A surface crowded with aspartates and glutamates, most of them on loops, poses an awkward chemical problem: carboxylates are well solvated, and a binder must compensate for any water it displaces from them. Such was the site on this DUF3052 domain-containing protein from Micrococcales. All structures and outcomes described here were model predictions, not experimental measurements.

Target sequence: MEATATAGARALADRLGISDDQIVQEVGWDSDVPEDLRLAIEETTGAPLEDESYTGPVDVCLLWFRAGDGDLTDDCVDALGGLEDDGFVLLVTPNLKHELHVDQADVDDAAKTAGLQPQSSVQIDDVWLATKLGRPTRRRG

Starting sequence of the 91-residue helical minibinder: GLSRKELKALYRRAFAEILQRPSWIRLVARLEERRNRILAPKYEKYRKEYGPKEAQKRKDIAIKRLRKVDRAILVEVMPPLMKELIREILQ

Binder helices 1 and 3 supplied most of the starting interface, and both met the target loop running from E50 to P57. Each mutant was made from, and compared with, the baseline, meaning the best design up to that point.

The first mutant, Y11T, replaced a helix 1 tyrosine that lay against target Y54, T55, G56 and P57. The modelled interface deteriorated sharply, and the binder could no longer be placed with confidence. Threonine was probably too short to cover the stretch of loop spanned by the ring.

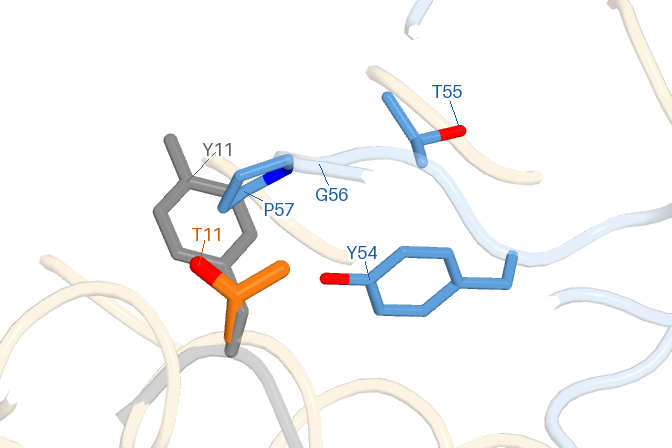
Y11T laid onto the baseline pose, with the old side chain gray, the new one orange, and target Y54, T55, G56 and P57 blue. These views use one predicted model apiece and draw its polar contacts as dashes; a bond that most other predictions lack is treated as absent in the text.

On helix 3, R71M exchanged an arginine that rested on target E52 and formed a salt bridge with it. This mutant was predicted to bind far more weakly, with no reliable placement. Methionine offers similar aliphatic character without the charged, hydrogen-bonding tip, which suggested that the tip mattered.

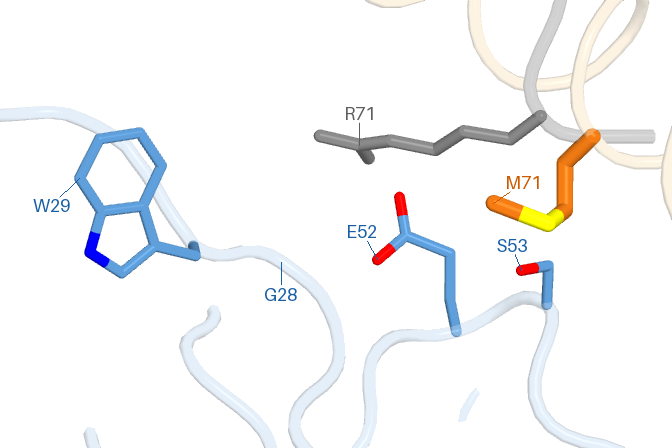
R71M superimposed on the baseline pose, beside target G28, W29, E52 and S53.

I63K changed a helix 3 isoleucine that had no persistent contact with the target. The modelled interface improved, and the substitution entered the baseline. The lysine found no steady partner either, although binder K68 gained a salt bridge to target D75. Extra positive charge near an acidic surface may have helped, but no direct contact explained the gain.

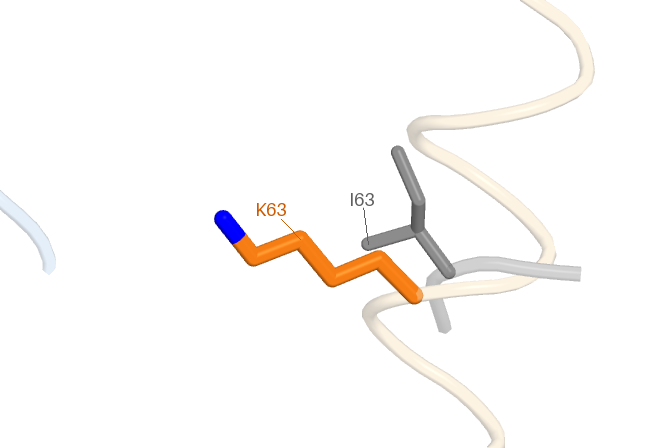
I63K, with no target residue near enough to be drawn.

R4N and R71Y came together. Binder R4, on helix 1, was by now paired with target D59, E84 and D86, while binder R71 still bridged to target E52. The combination was predicted to weaken binding greatly, and no dependable pose emerged. Both replacements were neutral, so lost charge pairing was a likely cause, though their shares could not be separated.

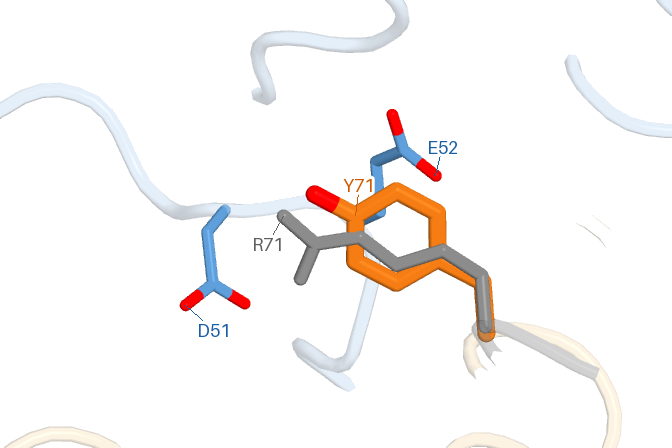
R71Y laid onto the baseline pose, with target D51 and E52.

L19Y put a tyrosine on helix 1 where leucine had only grazed target D51 and S53. A large deterioration of the modelled interface followed, leaving the binder's position uncertain. Since leucine had offered little contact to lose, the bulky ring may simply have fitted poorly beside the loop.

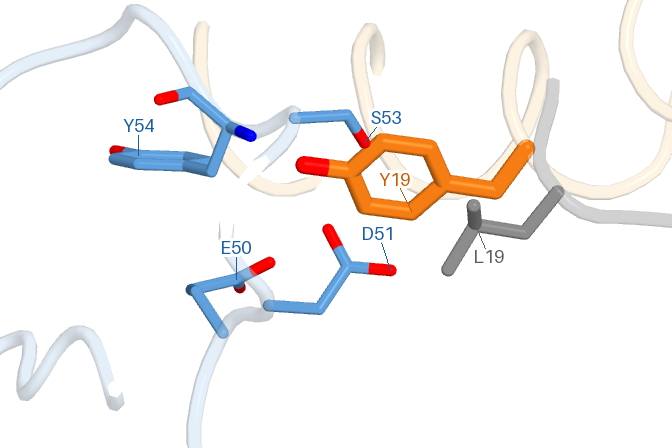
L19Y near target E50, D51, S53 and Y54.

R4H altered only the arginine facing target D59, E84 and D86. Predicted binding became much weaker, and the complex could not be modelled convincingly. Histidine is shorter and mostly uncharged at neutral pH, presumably a poor match for clustered carboxylates.

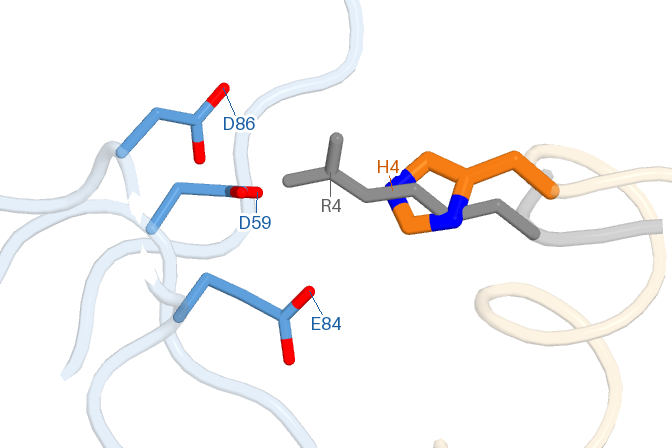
R4H opposite target D59, E84 and D86.

With R4S, the same salt-bridging arginine became a serine. The modelled interface deteriorated severely. A pose was obtained, but the serine made no lasting contact, consistent with a need for both reach and positive charge at this position.

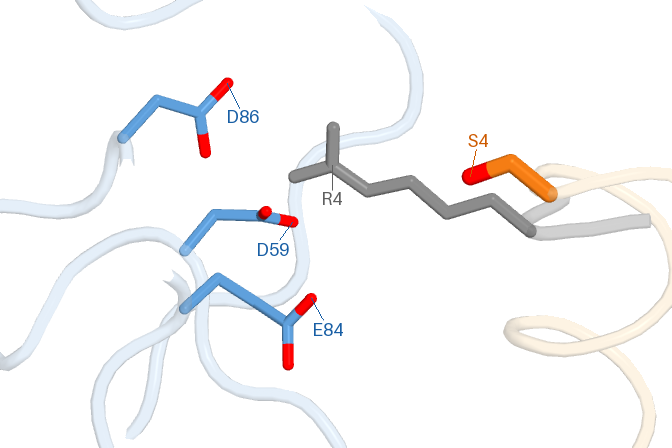
R4S and target residues D59, E84 and D86.

Two helix 1 substitutions, F15H and L19K, were then combined. The phenylalanine had sat against target E50, D51, S53 and Y54, and the leucine had brushed D51 and S53. The mutant was predicted to bind far more tightly, and both substitutions were carried forward. The histidine stayed against target S53 and Y54, while the lysine lay along D51 and formed a salt bridge with it. On helix 3, binder R71 traded its salt bridge with target E52 for a hydrogen bond to that residue's backbone, and binder L74 and V75 reached target S53 and T55, respectively. Polar side chains seemed to suit this acidic loop, but neither substitution was tested alone.

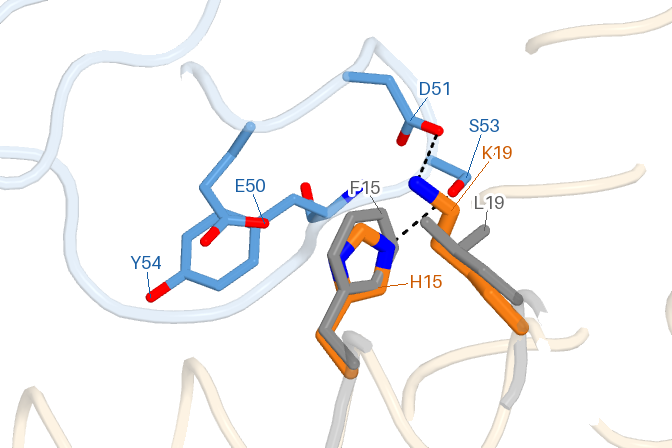
F15H and L19K alongside target E50, D51, S53 and Y54.

R4W and H15W introduced tryptophans in place of the arginine paired with target D59, E84 and D86 and the histidine touching target S53 and Y54. Together they were predicted to weaken binding drastically, and no trustworthy pose remained. Losing the arginine could have sufficed, so this said little about tryptophan at position 15.

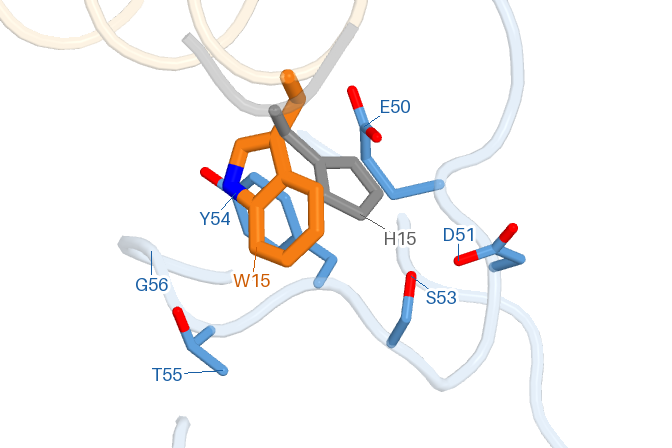
H15W beside target E50, D51 and S53 through G56.

K64V removed a helix 3 lysine that touched target D69 and paired with its charge. The modelled interface was essentially unchanged, and the baseline stood. Valine still touched D69, binder I61 met target G68, and binder K63 and R67 formed salt bridges to target D30. These gains may have offset the lost ion pair.

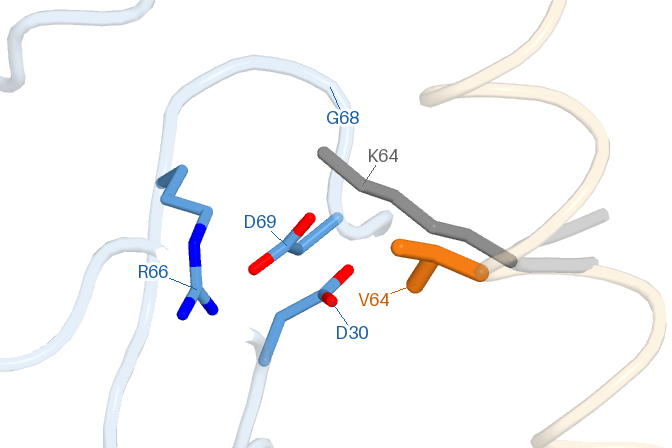
K64V among target D30, R66, G68 and D69.

R4K was accompanied by K8W, a turn along helix 1. The arginine had engaged target D59, E84 and D86; binder K8 had bridged to target D59, lain on I23 and hydrogen-bonded to the D21 backbone. This mutant was predicted to bind much more weakly and had no well-defined placement. Keeping a charge at position 4 was insufficient in this pairing, perhaps because tryptophan could not reproduce the polar contacts at position 8, or because lysine was an imperfect stand-in for arginine.

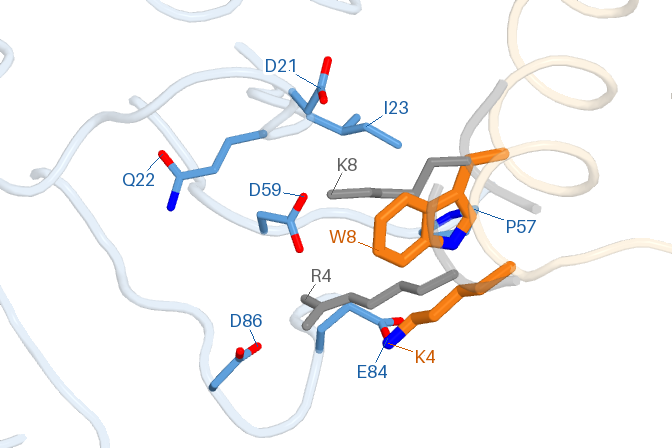
R4K and K8W with target D21, I23, D59, E84, D86 and their neighbours.

M78T shortened a helix 3 methionine that leaned on target T55. The modelled interface deteriorated markedly. Threonine still touched T55, so the contacts did not explain the result; its smaller surface or lower helix propensity may have contributed.

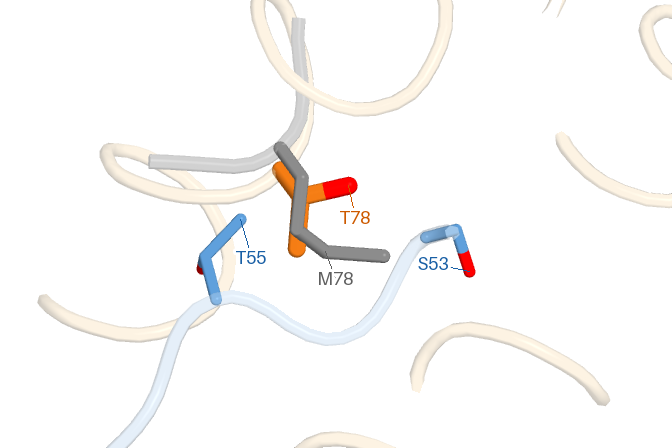
M78T next to target S53 and T55.

R4V and R12M replaced two helix 1 arginines, the first paired with target D59, E84 and D86, the second touching target I23 and A47 and hydrogen-bonded to the Q22 backbone. The pair was predicted to weaken binding. Valine had no stable partner, methionine lay against target I23, A47 and E50 without the hydrogen bond, and binder L74 left target S53. The penalty was milder than for earlier position 4 mutants, possibly because the revised contacts around binder H15 and K19 helped hold the pose.

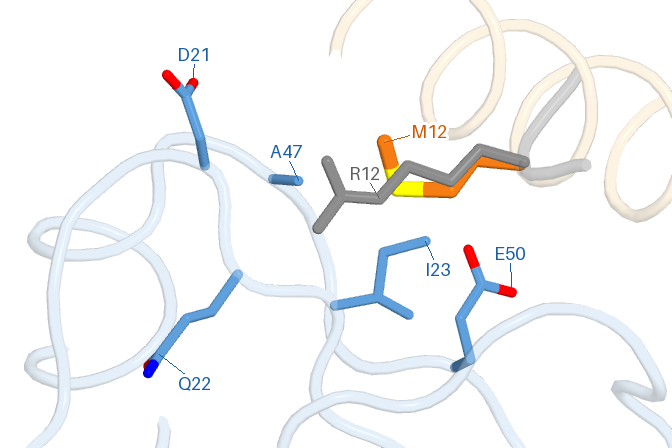
R12M facing target D21, Q22, I23, A47 and E50.

On helix 3, K68Y and R71K changed the lysine bridging to target D75 and the arginine that touched target V27 and E52 and bonded to the E52 backbone. The modelled interface deteriorated. Tyrosine made no sustained contact, while the new lysine paired with the E52 carboxylate but lacked the backbone bond and the V27 contact. Contacts shifted elsewhere too: binder R67 gained a bridge to target D30, while binder K5 and K8 lost interactions with target D21. Either substitution could have been responsible.

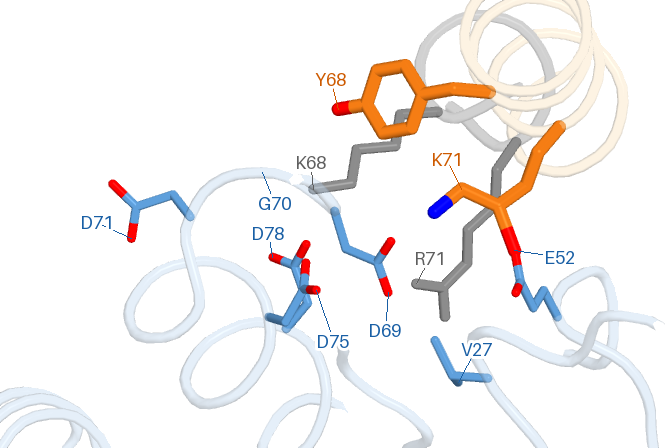
K68Y and R71K with target V27, E52, D69, D75 and nearby residues.

K8L and R67H paired a change at the lysine contacting target D21, I23 and D59 with one at a helix 3 arginine that had no regular partner. Much weaker binding was predicted, and the binding mode was unresolved. Leucine can form neither of the lysine's polar interactions, making K8L the likelier cause, although it was not isolated.

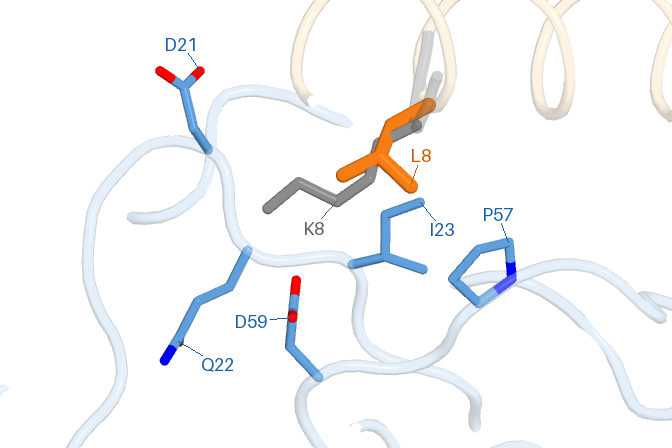
K8L near target D21, Q22, I23, P57 and D59.

K64R kept the charge of the helix 3 lysine paired with target D69. It was predicted to strengthen binding and joined the baseline. The arginine bridged to both target D30 and D69 and rested against D30 and R66. Binder I61 also met target G68, while binder K19 lost its packing against target D51. The broader reach of the guanidinium group apparently outweighed some new like-charge encounters: the arginine itself near target R66, binder E54 near target E99, and binder D60 near target D30.

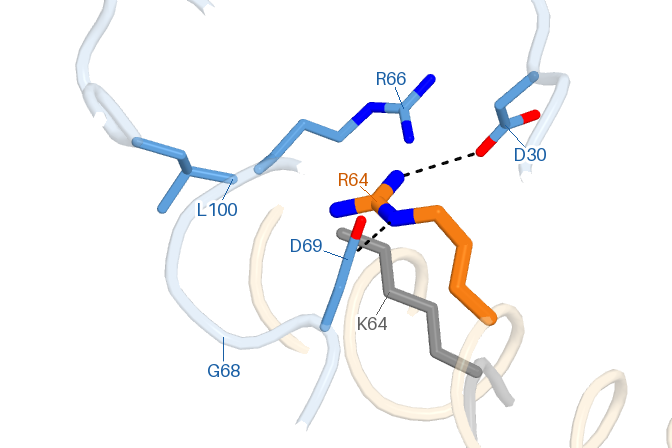
K64R amid target D30, R66, G68, D69 and L100.

R12M returned, this time with M78Y. In this baseline the arginine lay against target I23 and E50, and the methionine against target T55. The mutant was predicted to bind more weakly. Binder M12 touched target I23 and A47, and binder Y78 spread across target S53, Y54 and T55. However, binder H15 lost a hydrogen bond to target S53, and binder L74 and I61 parted from target S53 and L100, respectively. The ring may have crowded its neighbours, or the lost charge at position 12 may have mattered.

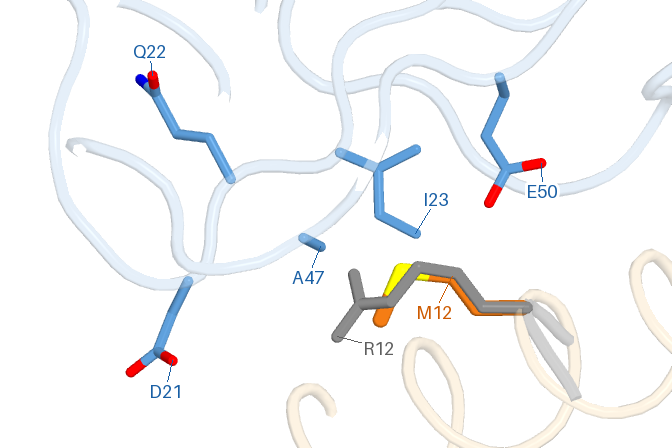
R12M with target D21, Q22, I23, A47 and E50.

K8R lengthened the helix 1 side chain that held target D59, I23 and the D21 backbone. Predicted binding stayed about level, and the baseline kept its lysine. Arginine retained target D59 and I23, added a bridge to E84 and contact with P57, and gave up the backbone bond. Among other shifts, binder R4 and K5 lost their bridges to target D86 and D21, respectively, so gains and losses seemed to cancel.

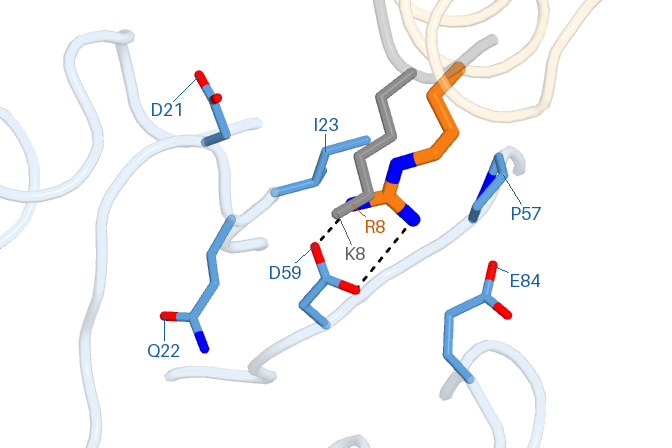
K8R beside target D21, Q22, I23, P57, D59 and E84.

Y11R and R64D replaced the tyrosine lying on target Y54, G56 and P57 and the arginine bridging target D30 and D69. The modelled interface deteriorated steeply, with no credible pose. Removing the ring and setting an aspartate between carboxylates were both plausible causes.

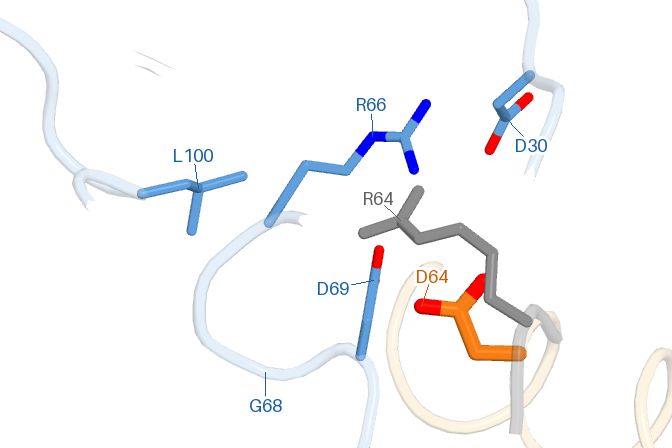
R64D among target D30, R66, G68, D69 and L100.

The best design overall was therefore the baseline carrying F15H, L19K, I63K and K64R. Its interface was modelled with confidence, and it was predicted to bind far more tightly than the start.

Final sequence: GLSRKELKALYRRAHAEIKQRPSWIRLVARLEERRNRILAPKYEKYRKEYGPKEAQKRKDIAKRRLRKVDRAILVEVMPPLMKELIREILQ

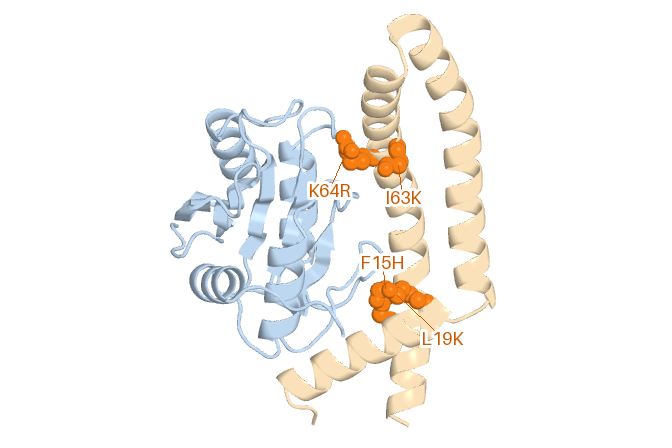
The whole final complex, with the target pale blue, the binder pale orange, and the F15H, L19K, I63K and K64R side chains as orange spheres.

The predictions favored long, positively charged side chains around a packed contact with the target's E50 to P57 loop. On binder helix 1, that meant arginine at 4 and lysine or arginine at 8 for the carboxylates around target D59, tyrosine at 11 against the loop, and histidine at 15 together with lysine at 19 near target S53 and D51. Arginine at 12 was retained, though never varied alone. On helix 3, they favored lysine at 63 and arginine at 64 near target D30, with the arginine also reaching D69, lysine at 68 toward target D75, arginine at 71 on target E52, and methionine at 78 over target T55.

The changes to avoid, on these predictions, were removing the charge at binder positions 4 or 71, shrinking 11 or 78 to threonine, and placing tyrosine at 19. Hydrophobic residues at 8 and an acid at 64 also looked unfavorable, though only in double mutants. Position 64 tolerated valine, but fared best with an arginine able to span neighbouring target carboxylates.